# Side-chain changes in a minibinder against a bacterial DUF6841 domain-containing protein

The binder covers a surface formed by a helix, neighbouring strands and a proline-containing loop of the target, a bacterial DUF6841 domain-containing protein. This surface mixes nonpolar side chains with acidic and basic ones. All structures and binding outcomes described here come from computation, and none has been measured.

Target sequence: MSFNLESTRKEISEWFFKTYFNHWVEVGSGKRKEGPEFILQYWGTPLYATVDNPPIAEWMMTGEEIVGFLELQHKLLKEGGYSHTHVPDKKIIVYNDNGGAIEVIWSRRAADQTELQRYVAHFEIIKIDGVWKVVGIQSRNTSIEKDEDSINKAWT

Starting binder, 64 residues: MRPRVTISVKIAREILDGIDRGASPDEIIAAVLALARDEGNAELDSDEIRDVIDDFIDLYIGRR

The two are predicted to dock like this:
């Protein structure tokens, strides 16, 4: 079966921006009562991550380390009354049937639309045994205004 | 110019837990230094950790 770019892009888009996105947001906002281990459905091991603030650069080799990273992210947001994420820009990069990347601007907001965080992020993804997993996360805080909300301007 | 240091997720969580409990910065630094040594990161010092704590507080509190 030959590679189909458009069907792979659609598969990644539905997996990442519908299934994963909604699950992460619902648990993080408290709309869904569930333990943080749910993230193991989406994040694989090993997982590499870099973050500018807090300044993290780490290989996470175990599920426990990965769960700890999710708990850090959600705890920071819950303290601010996190409700939902707006996505000002996104890009899906397809390498082949089993590999891709996602670049995105996350605008994390409280119910009254107050912006709690704004990140530009890169997600490295792989498909193994028919299952997509995130295996790399790299992000930076950004204050890029509307005309500069493009992913390229947020990175450069 | 602030120093460029990196920390583990475990250290970041220790800092946040300390802030939530109302621990003093010095108490947080002592706990973080102990944890960093357990991870084999003897290169972190108290000034670098204080800078990270200050930035974290600004991000965590100042974004509200």
């Amino acid at each position: 079966m030959s590679f189909n770019l458009e069907s792979t892009r659609k598969e990644i888009s539905e997996w990442f921006f519908k299934t994963y996105f909604n699950h992460w947001v619902e648990v993080g906002s408290g709309k869904r009562k569930e333990g943080p281990e749910f993230i193991l459905q989406y994040w694989g091991t090993p997982l590499y991550a870099t973050v500018d603030n807090p300044p993290i650069a780490e290989w996470m080799m175990t599920g426990e380390e990965i769960v700890g990273f999710l708990e850090l992210q959600h705890k920071l947001l819950k303290e601010g009354g996190y409700s939902h994420t707006h996505v000002p820009d996104k890009k899906i990069i397809v390498y082949n049937d089993n590999g891709g990347a996602i670049e995105v601007i996350w605008s994390r907001r409280a119910a009254d639309q107050t912006e709690l965080q704004r990140y530009v992020a890169h997600f490295e993804i792989i498909k193994i045994d028919g299952v997509w997993k995130v295996v790399g996360i790299q992000s930076r805080n950004t204050s890029i205004e509307k005309d500069e909300d493009s992913i390229n301007k947020a990175w450069t | 110019m602030r120093p460029r240091v990196t920390i583990s997720v475990k250290i970041a969580r220790e800092i946040l837990d300390g802030i939530d409990r109302g621990a003093s910065p010095d108490e947080i630094i002592a706990a973080v230094l102990a944890l960093a040594r357990d991870e084999g990161n003897a290169e972190l010092d108290s000034d670098e950790i204080r800078d990270v704590i200050d930035d974290f507080i600004d991000l965590y509190i100042g974004r509200r």

The binder's N-terminal loop runs along target Pro55 to Glu58. Its first helix lies against the target helix bearing Leu72, Lys75 and Leu76, and its third helix meets the loop from Asn53 to Pro55. Each step alters the best design so far and is compared with it. Changes always refer to binder residues.

## 1. S8T

Ser8, in the N-terminal loop, only grazes target Glu58. With threonine, computed binding is about the same, and the change is not kept. The added methyl group rests against Glu58, but that contact appears to be worth little.

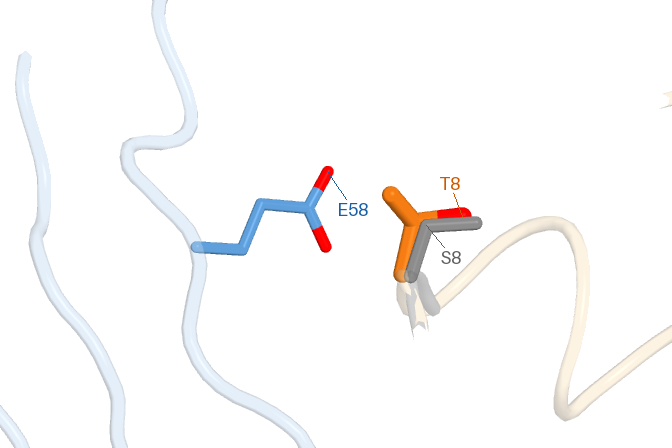
S8T beside target Glu58, with the old side chain in gray, the new one in orange and target residues in blue. These views use one predicted model apiece and draw its polar contacts as dashes; some don't hold up in repeat predictions, and the text doesn't count them.

## 2. S8T/D20E/F56I

S8T is now combined with changes at Asp20 in helix 1, which forms a salt bridge with target Lys75 near Glu79, and Phe56 in helix 3, which lies against target Pro54 and Leu76. Computed binding goes up, and all three changes are carried forward.

Thr8 contacts target Glu58, Glu20 keeps the salt bridge, and binder Ile56 retains Pro54 but not Leu76. Binder Asp55 also gains a backbone hydrogen bond to target Asn53. Since S8T alone is neutral, the longer acid or the smaller hydrophobic residue may improve the fit, but their effects cannot be separated.

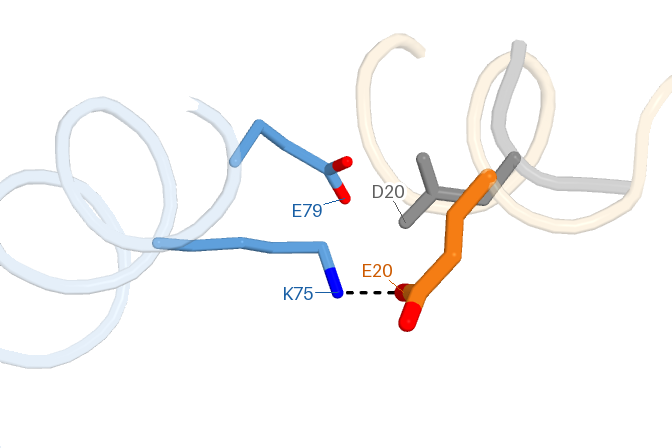
D20E with target Lys75 and Glu79.

## 3. E39L

Glu39, in helix 2, has no lasting contact with the target. The prediction is essentially unchanged, and glutamate stays. Leucine makes no steady contact either, as expected for a position away from the interface.

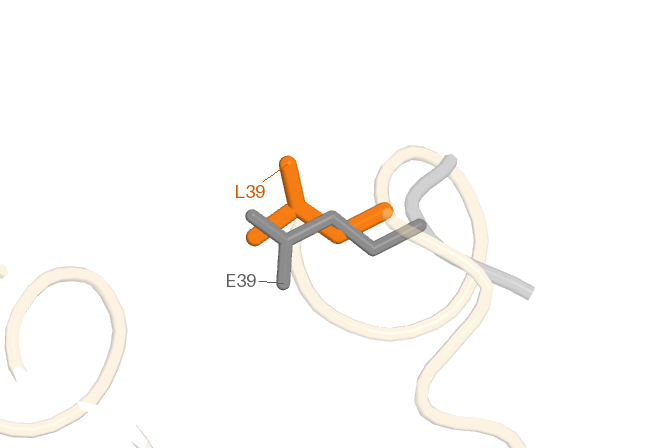
E39L, with no target residue near enough to be drawn.

## 4. T6A

Thr6, in the N-terminal loop, rests on target Ala57. The variant comes out level in the prediction and is set aside. Alanine only brushes target Pro55 and Ala57, suggesting that the threonine side chain contributes little.

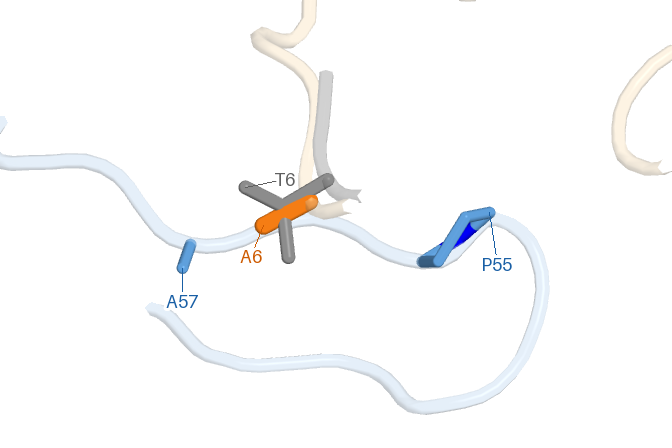
T6A with target Pro55 and Ala57.

## 5. V5I/L16D/Y60M

Val5, in the loop, skims target Pro55, while Leu16, in helix 1, lies against target Leu72, Lys75 and Leu76. Tyr60, in helix 3, contacts target Asn53 and Leu76 and hydrogen-bonds to Asn141 and the Asn53 backbone. The combination is predicted to bind more weakly and is dropped.

Ile5 remains peripheral. Asp16 trades nonpolar packing for a salt bridge with target Lys75 and sits near the like charge of Glu79. Met60 loses the hydrogen bonds and only grazes target Leu76 and Glu79. Either of these last two changes could explain the loss.

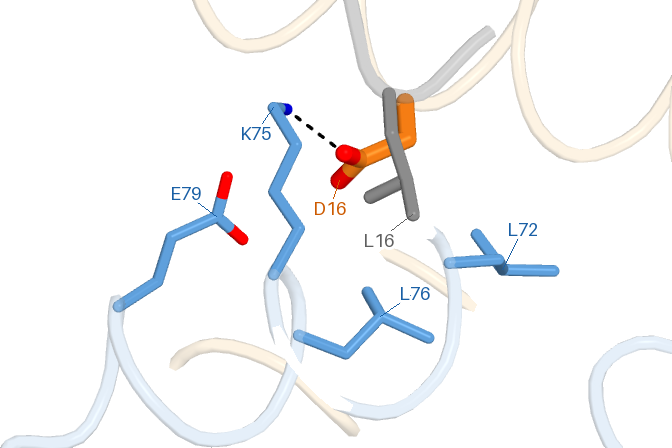
L16D with target Leu72, Lys75, Leu76 and Glu79.

## 6. R13Q

Arg13, in helix 1, lies along target Gly68, Glu71 and Leu72 and forms a salt bridge with Glu71. Computed binding holds steady, so arginine remains. Glutamine keeps the Leu72 contact and hydrogen-bonds to the Gly68 backbone, which may compensate for the missing charge pair.

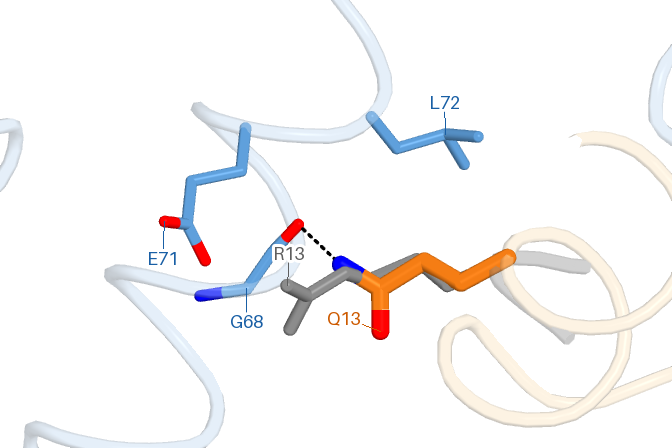
R13Q with target Gly68, Glu71 and Leu72.

## 7. L16Q

Leu16, which covers target Leu72, Lys75 and Leu76, is here changed alone. The result is a predicted loss, and leucine is retained. Glutamine still touches Leu72 and Lys75 and hydrogen-bonds to the Leu72 backbone, but it lets go of Leu76. As with aspartate in step 5, a polar group seems a poor substitute for hydrocarbon on this leucine patch.

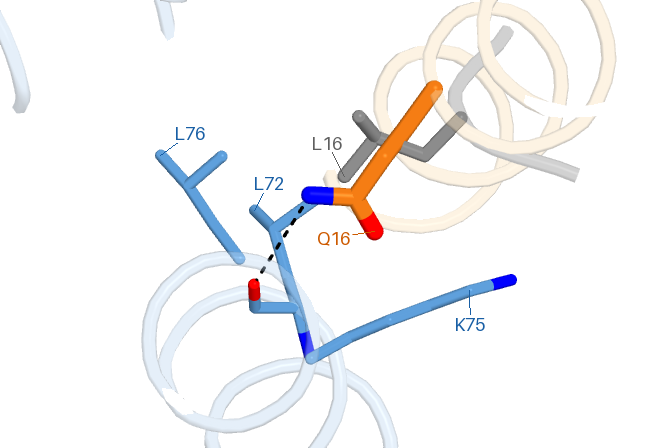
L16Q with target Leu72, Lys75 and Leu76.

## 8. A12S

Ala12, in helix 1, sits against target Pro54 and Leu72. Computed binding goes down sharply, and the change is rejected. The variant cannot be placed on the target with confidence, so its contacts are unknown. A plausible cause is the cost of burying a hydroxyl group in a close, nonpolar space.

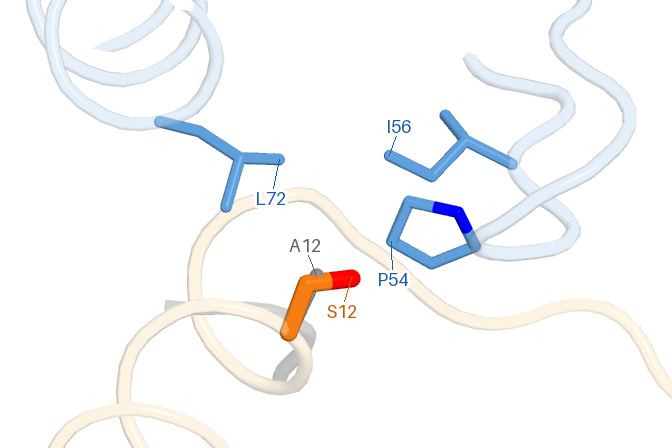
A12S with target Pro54, Ile56 and Leu72.

## 9. D55Y

Asp55, in helix 3, makes a backbone hydrogen bond with target Asn53. Tyrosine brings a predicted gain and joins the best design so far.

Tyr55 packs against target Pro54 and Pro55 and hydrogen-bonds to Asn53, Asn141 and the Asp52 backbone. An aromatic ring with a polar tip probably suits this mixture of proline rings and polar groups. The binder's N-terminus also engages, with Arg2 pairing with target Asp52 and both Arg2 and Pro3 contacting target Pro55. Some packing by binder Ile7, Val9 and Ala12 is lost.

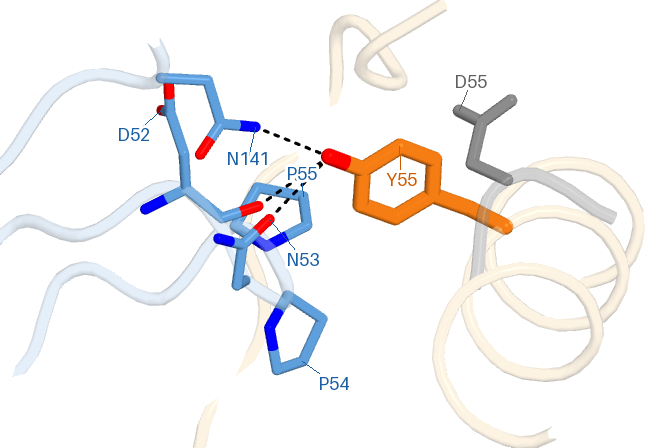
D55Y with target Asp52, Asn53, Pro54, Pro55 and Asn141.

## 10. T8W/A12V/R64H

Thr8 contacts target Glu58, Ala12 contacts target Leu72, and the C-terminal Arg64 lightly brushes the target around Asn53, Gln117 and Asn141. This variant comes out far behind in the prediction and is discarded.

The binder shifts on the target. Trp8 now lies against target Pro54, Pro55, Ile56 and Leu72, Val12 reaches Leu72 and Leu76, and His64 has no steady partner. Added bulk at position 8, position 12 or both probably displaces the binder, and the new contacts do not make up for it.

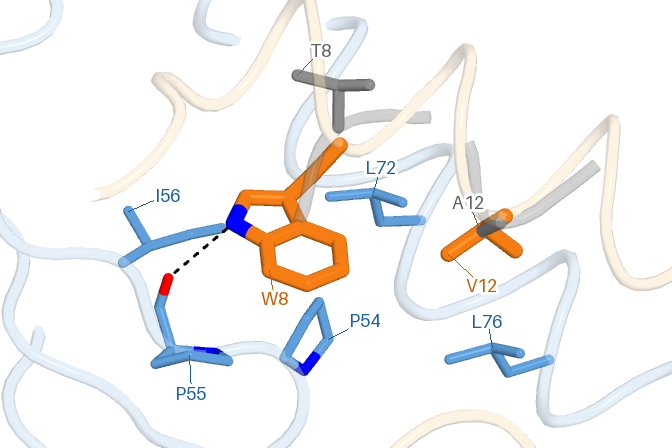
T8W and A12V with target Pro54, Pro55, Ile56, Leu72 and Leu76, the old binder laid onto the new pose.

## 11. R2A/L59W/R64E

Arg2 forms a salt bridge with target Asp52 and touches Pro55. Leu59, in helix 3, rests on target Asn53 and Pro54, and Arg64 is only loosely engaged. A large predicted loss follows, and none of the changes is kept.

Ala2 loses hold of the target, Trp59 keeps only Asn53, and Glu64 grazes target Glu79 and Gly80. Binder Tyr55 also loses its Asn53 hydrogen bond and Pro54 contact. The bulky tryptophan may disturb its neighbour, although this step cannot assign the loss to one change.

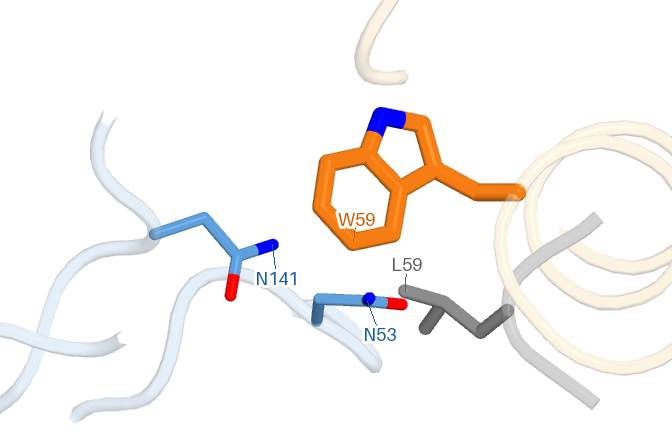
L59W with target Asn53 and Asn141, the old binder laid onto the new pose.

## 12. D17A

Asp17, in helix 1, forms a salt bridge with target Lys75. The alanine variant is predicted to bind more tightly and becomes the best design so far.

Ala17 has no steady target contact, and binder Val9 exchanges target Gly68 for Glu58. These contacts do not readily explain the gain. Alanine favors a helix more than aspartate does, and binder Glu20 still pairs with Lys75, so the lost bridge may have been redundant.

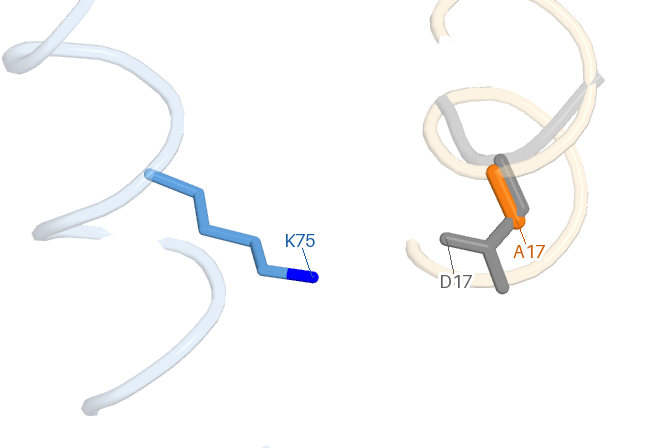
D17A with target Lys75.

## 13. T8W

Thr8, resting on target Glu58, is replaced by tryptophan with no accompanying change. Computed binding falls steeply, and threonine stays. No reliable placement of the binder emerges. The large ring probably does not fit where the loop meets the target strand, and it may be enough to account for step 10.

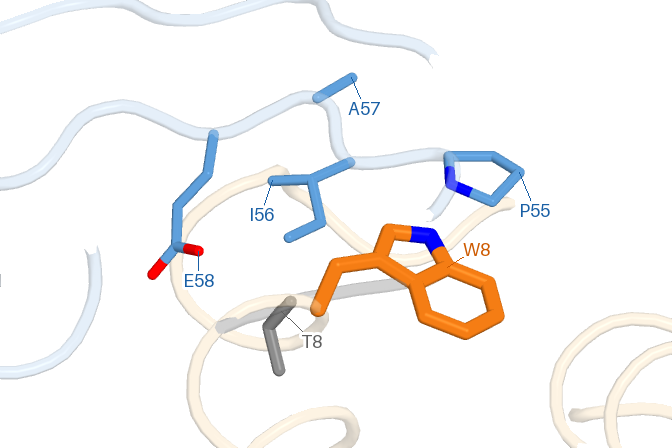
T8W with target Pro55, Ile56, Ala57 and Glu58, the variant laid onto the earlier design's pose.

## 14. I7V

Ile7, in the N-terminal loop, makes a backbone-to-backbone hydrogen bond with target Pro55. There is no clear predicted difference, and the change is not adopted. Valine preserves the bond, which is consistent with the main chain doing the work here.

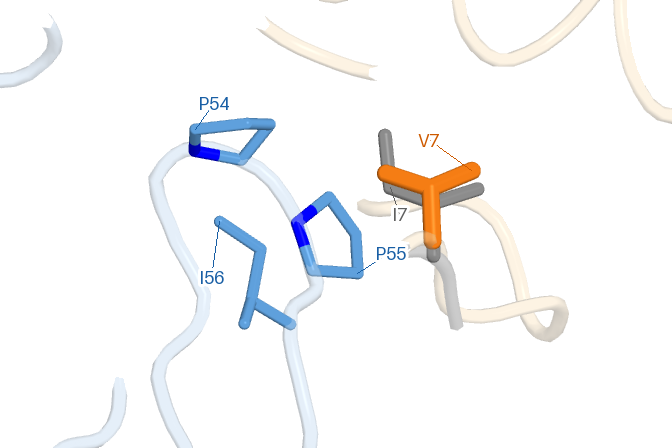
I7V with target Pro54, Pro55 and Ile56.

## 15. R2L

Arg2 lies against target Asp52 and Pro55, forming a salt bridge with the aspartate. Leucine is predicted to bind about as well, and arginine is left in place. Leu2 touches the same residues without a charge, so the salt bridge appears dispensable when the packing is maintained.

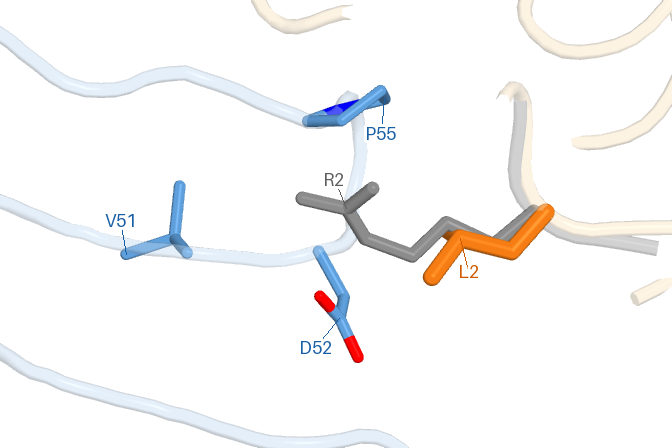
R2L with target Val51, Asp52 and Pro55.

## 16. L59Y

Leu59 now contacts target Asn53, Pro54 and Leu76. With tyrosine, the design comes out far behind in the prediction and is not pursued. Tyr59 leaves those partners to pack against and hydrogen-bond with target Gln117. Like tryptophan in step 11, it seems too large for the space that leucine fills between the target's loop and helix.

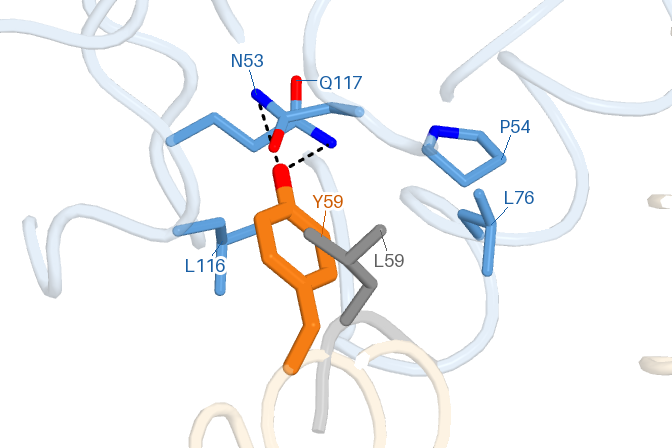
L59Y with target Asn53, Pro54, Leu76, Leu116 and Gln117.

## 17. T8N

Thr8, beside target Glu58, is changed to asparagine. Computed binding barely moves, and threonine is retained. Asn8 keeps the Glu58 contact. Serine, threonine and asparagine all behave similarly here, suggesting that modest size matters more than exact shape.

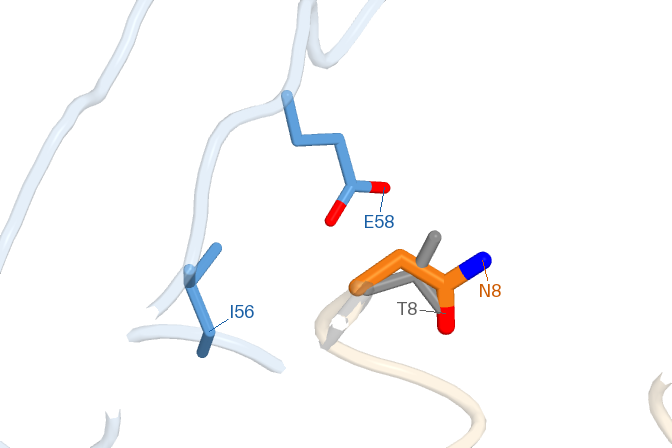
T8N with target Ile56 and Glu58.

## 18. A12G

Ala12 presses its methyl group against target Leu72. Glycine gives a predicted loss and is rejected. Gly12 scarcely reaches Leu72, binder Glu20 loses its salt bridge with target Lys75, and binder Tyr55 and Leu59 part from target Pro54. Removing the methyl probably leaves a gap and loosens the helix. Together with the serine result, this points to a site for a small nonpolar side chain.

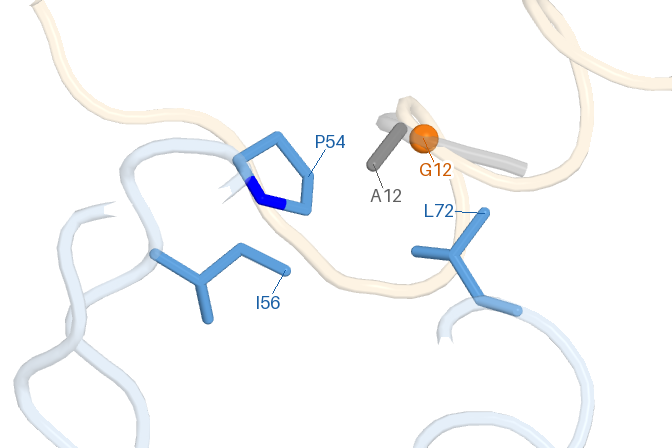
A12G with target Pro54, Ile56 and Leu72.

## 19. E20A/Y55F/R64K

Glu20 pairs with target Lys75. Tyr55 packs against target Pro54 and Pro55 and hydrogen-bonds to Asp52, Asn53 and Asn141, while Arg64 grazes target Gln117 and Arg118. Computed binding goes down by a wide margin, and the changes are discarded.

Phe55 keeps the proline contacts but none of the hydrogen bonds, and neither Ala20 nor Lys64 has a steady partner. The missing hydroxyl and salt bridge are both plausible causes, but neither is tested alone.

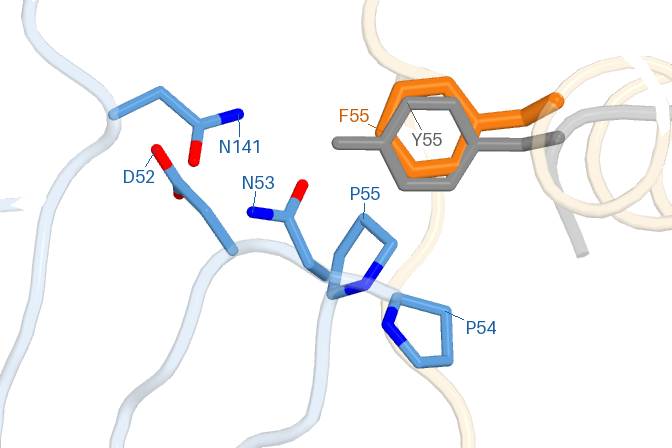
Y55F with target Asp52, Asn53, Pro54, Pro55 and Asn141.

## The final design and what the target favors

The best design overall is that of step 12, carrying S8T/D17A/D20E/D55Y/F56I. It is predicted to bind far more tightly than the starting design, with a confidently modelled interface.

Final sequence: MRPRVTITVKIAREILAGIERGASPDEIIAAVLALARDEGNAELDSDEIRDVIDYIIDLYIGRR

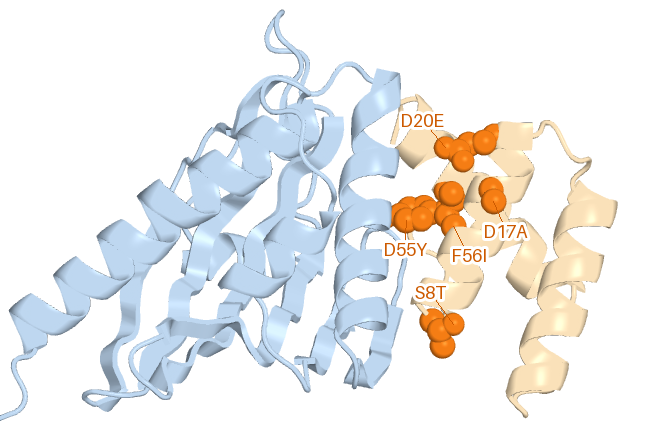
The final complex, with the target in pale blue, the binder in pale orange and the side chains that differ from the start as orange spheres.

The predictions favor close nonpolar packing on target Pro54, Leu72 and Leu76, supplied by alanine at binder position 12 and leucine at 16 and 59. At position 55 they favor tyrosine, whose ring covers the target prolines while it hydrogen-bonds to nearby polar groups. Binder Ile7 and Val9 hold the target through backbone hydrogen bonds, with Val9 also packing on target Ile56 and Phe69. Glutamate at 20, paired with target Lys75, and isoleucine at 56 belong to the favored design, although their individual contributions are unresolved.

Salt bridges are not automatically a predicted benefit: those from binder positions 2 and 13 can be replaced by other contacts, and alanine is preferred to aspartate at 17. Positions 6, 7 and 39 tolerate the changes tried, and position 8 accepts small polar residues. The predictions argue against tryptophan at 8, serine or glycine at 12, polar residues at 16 and large aromatic rings at 59.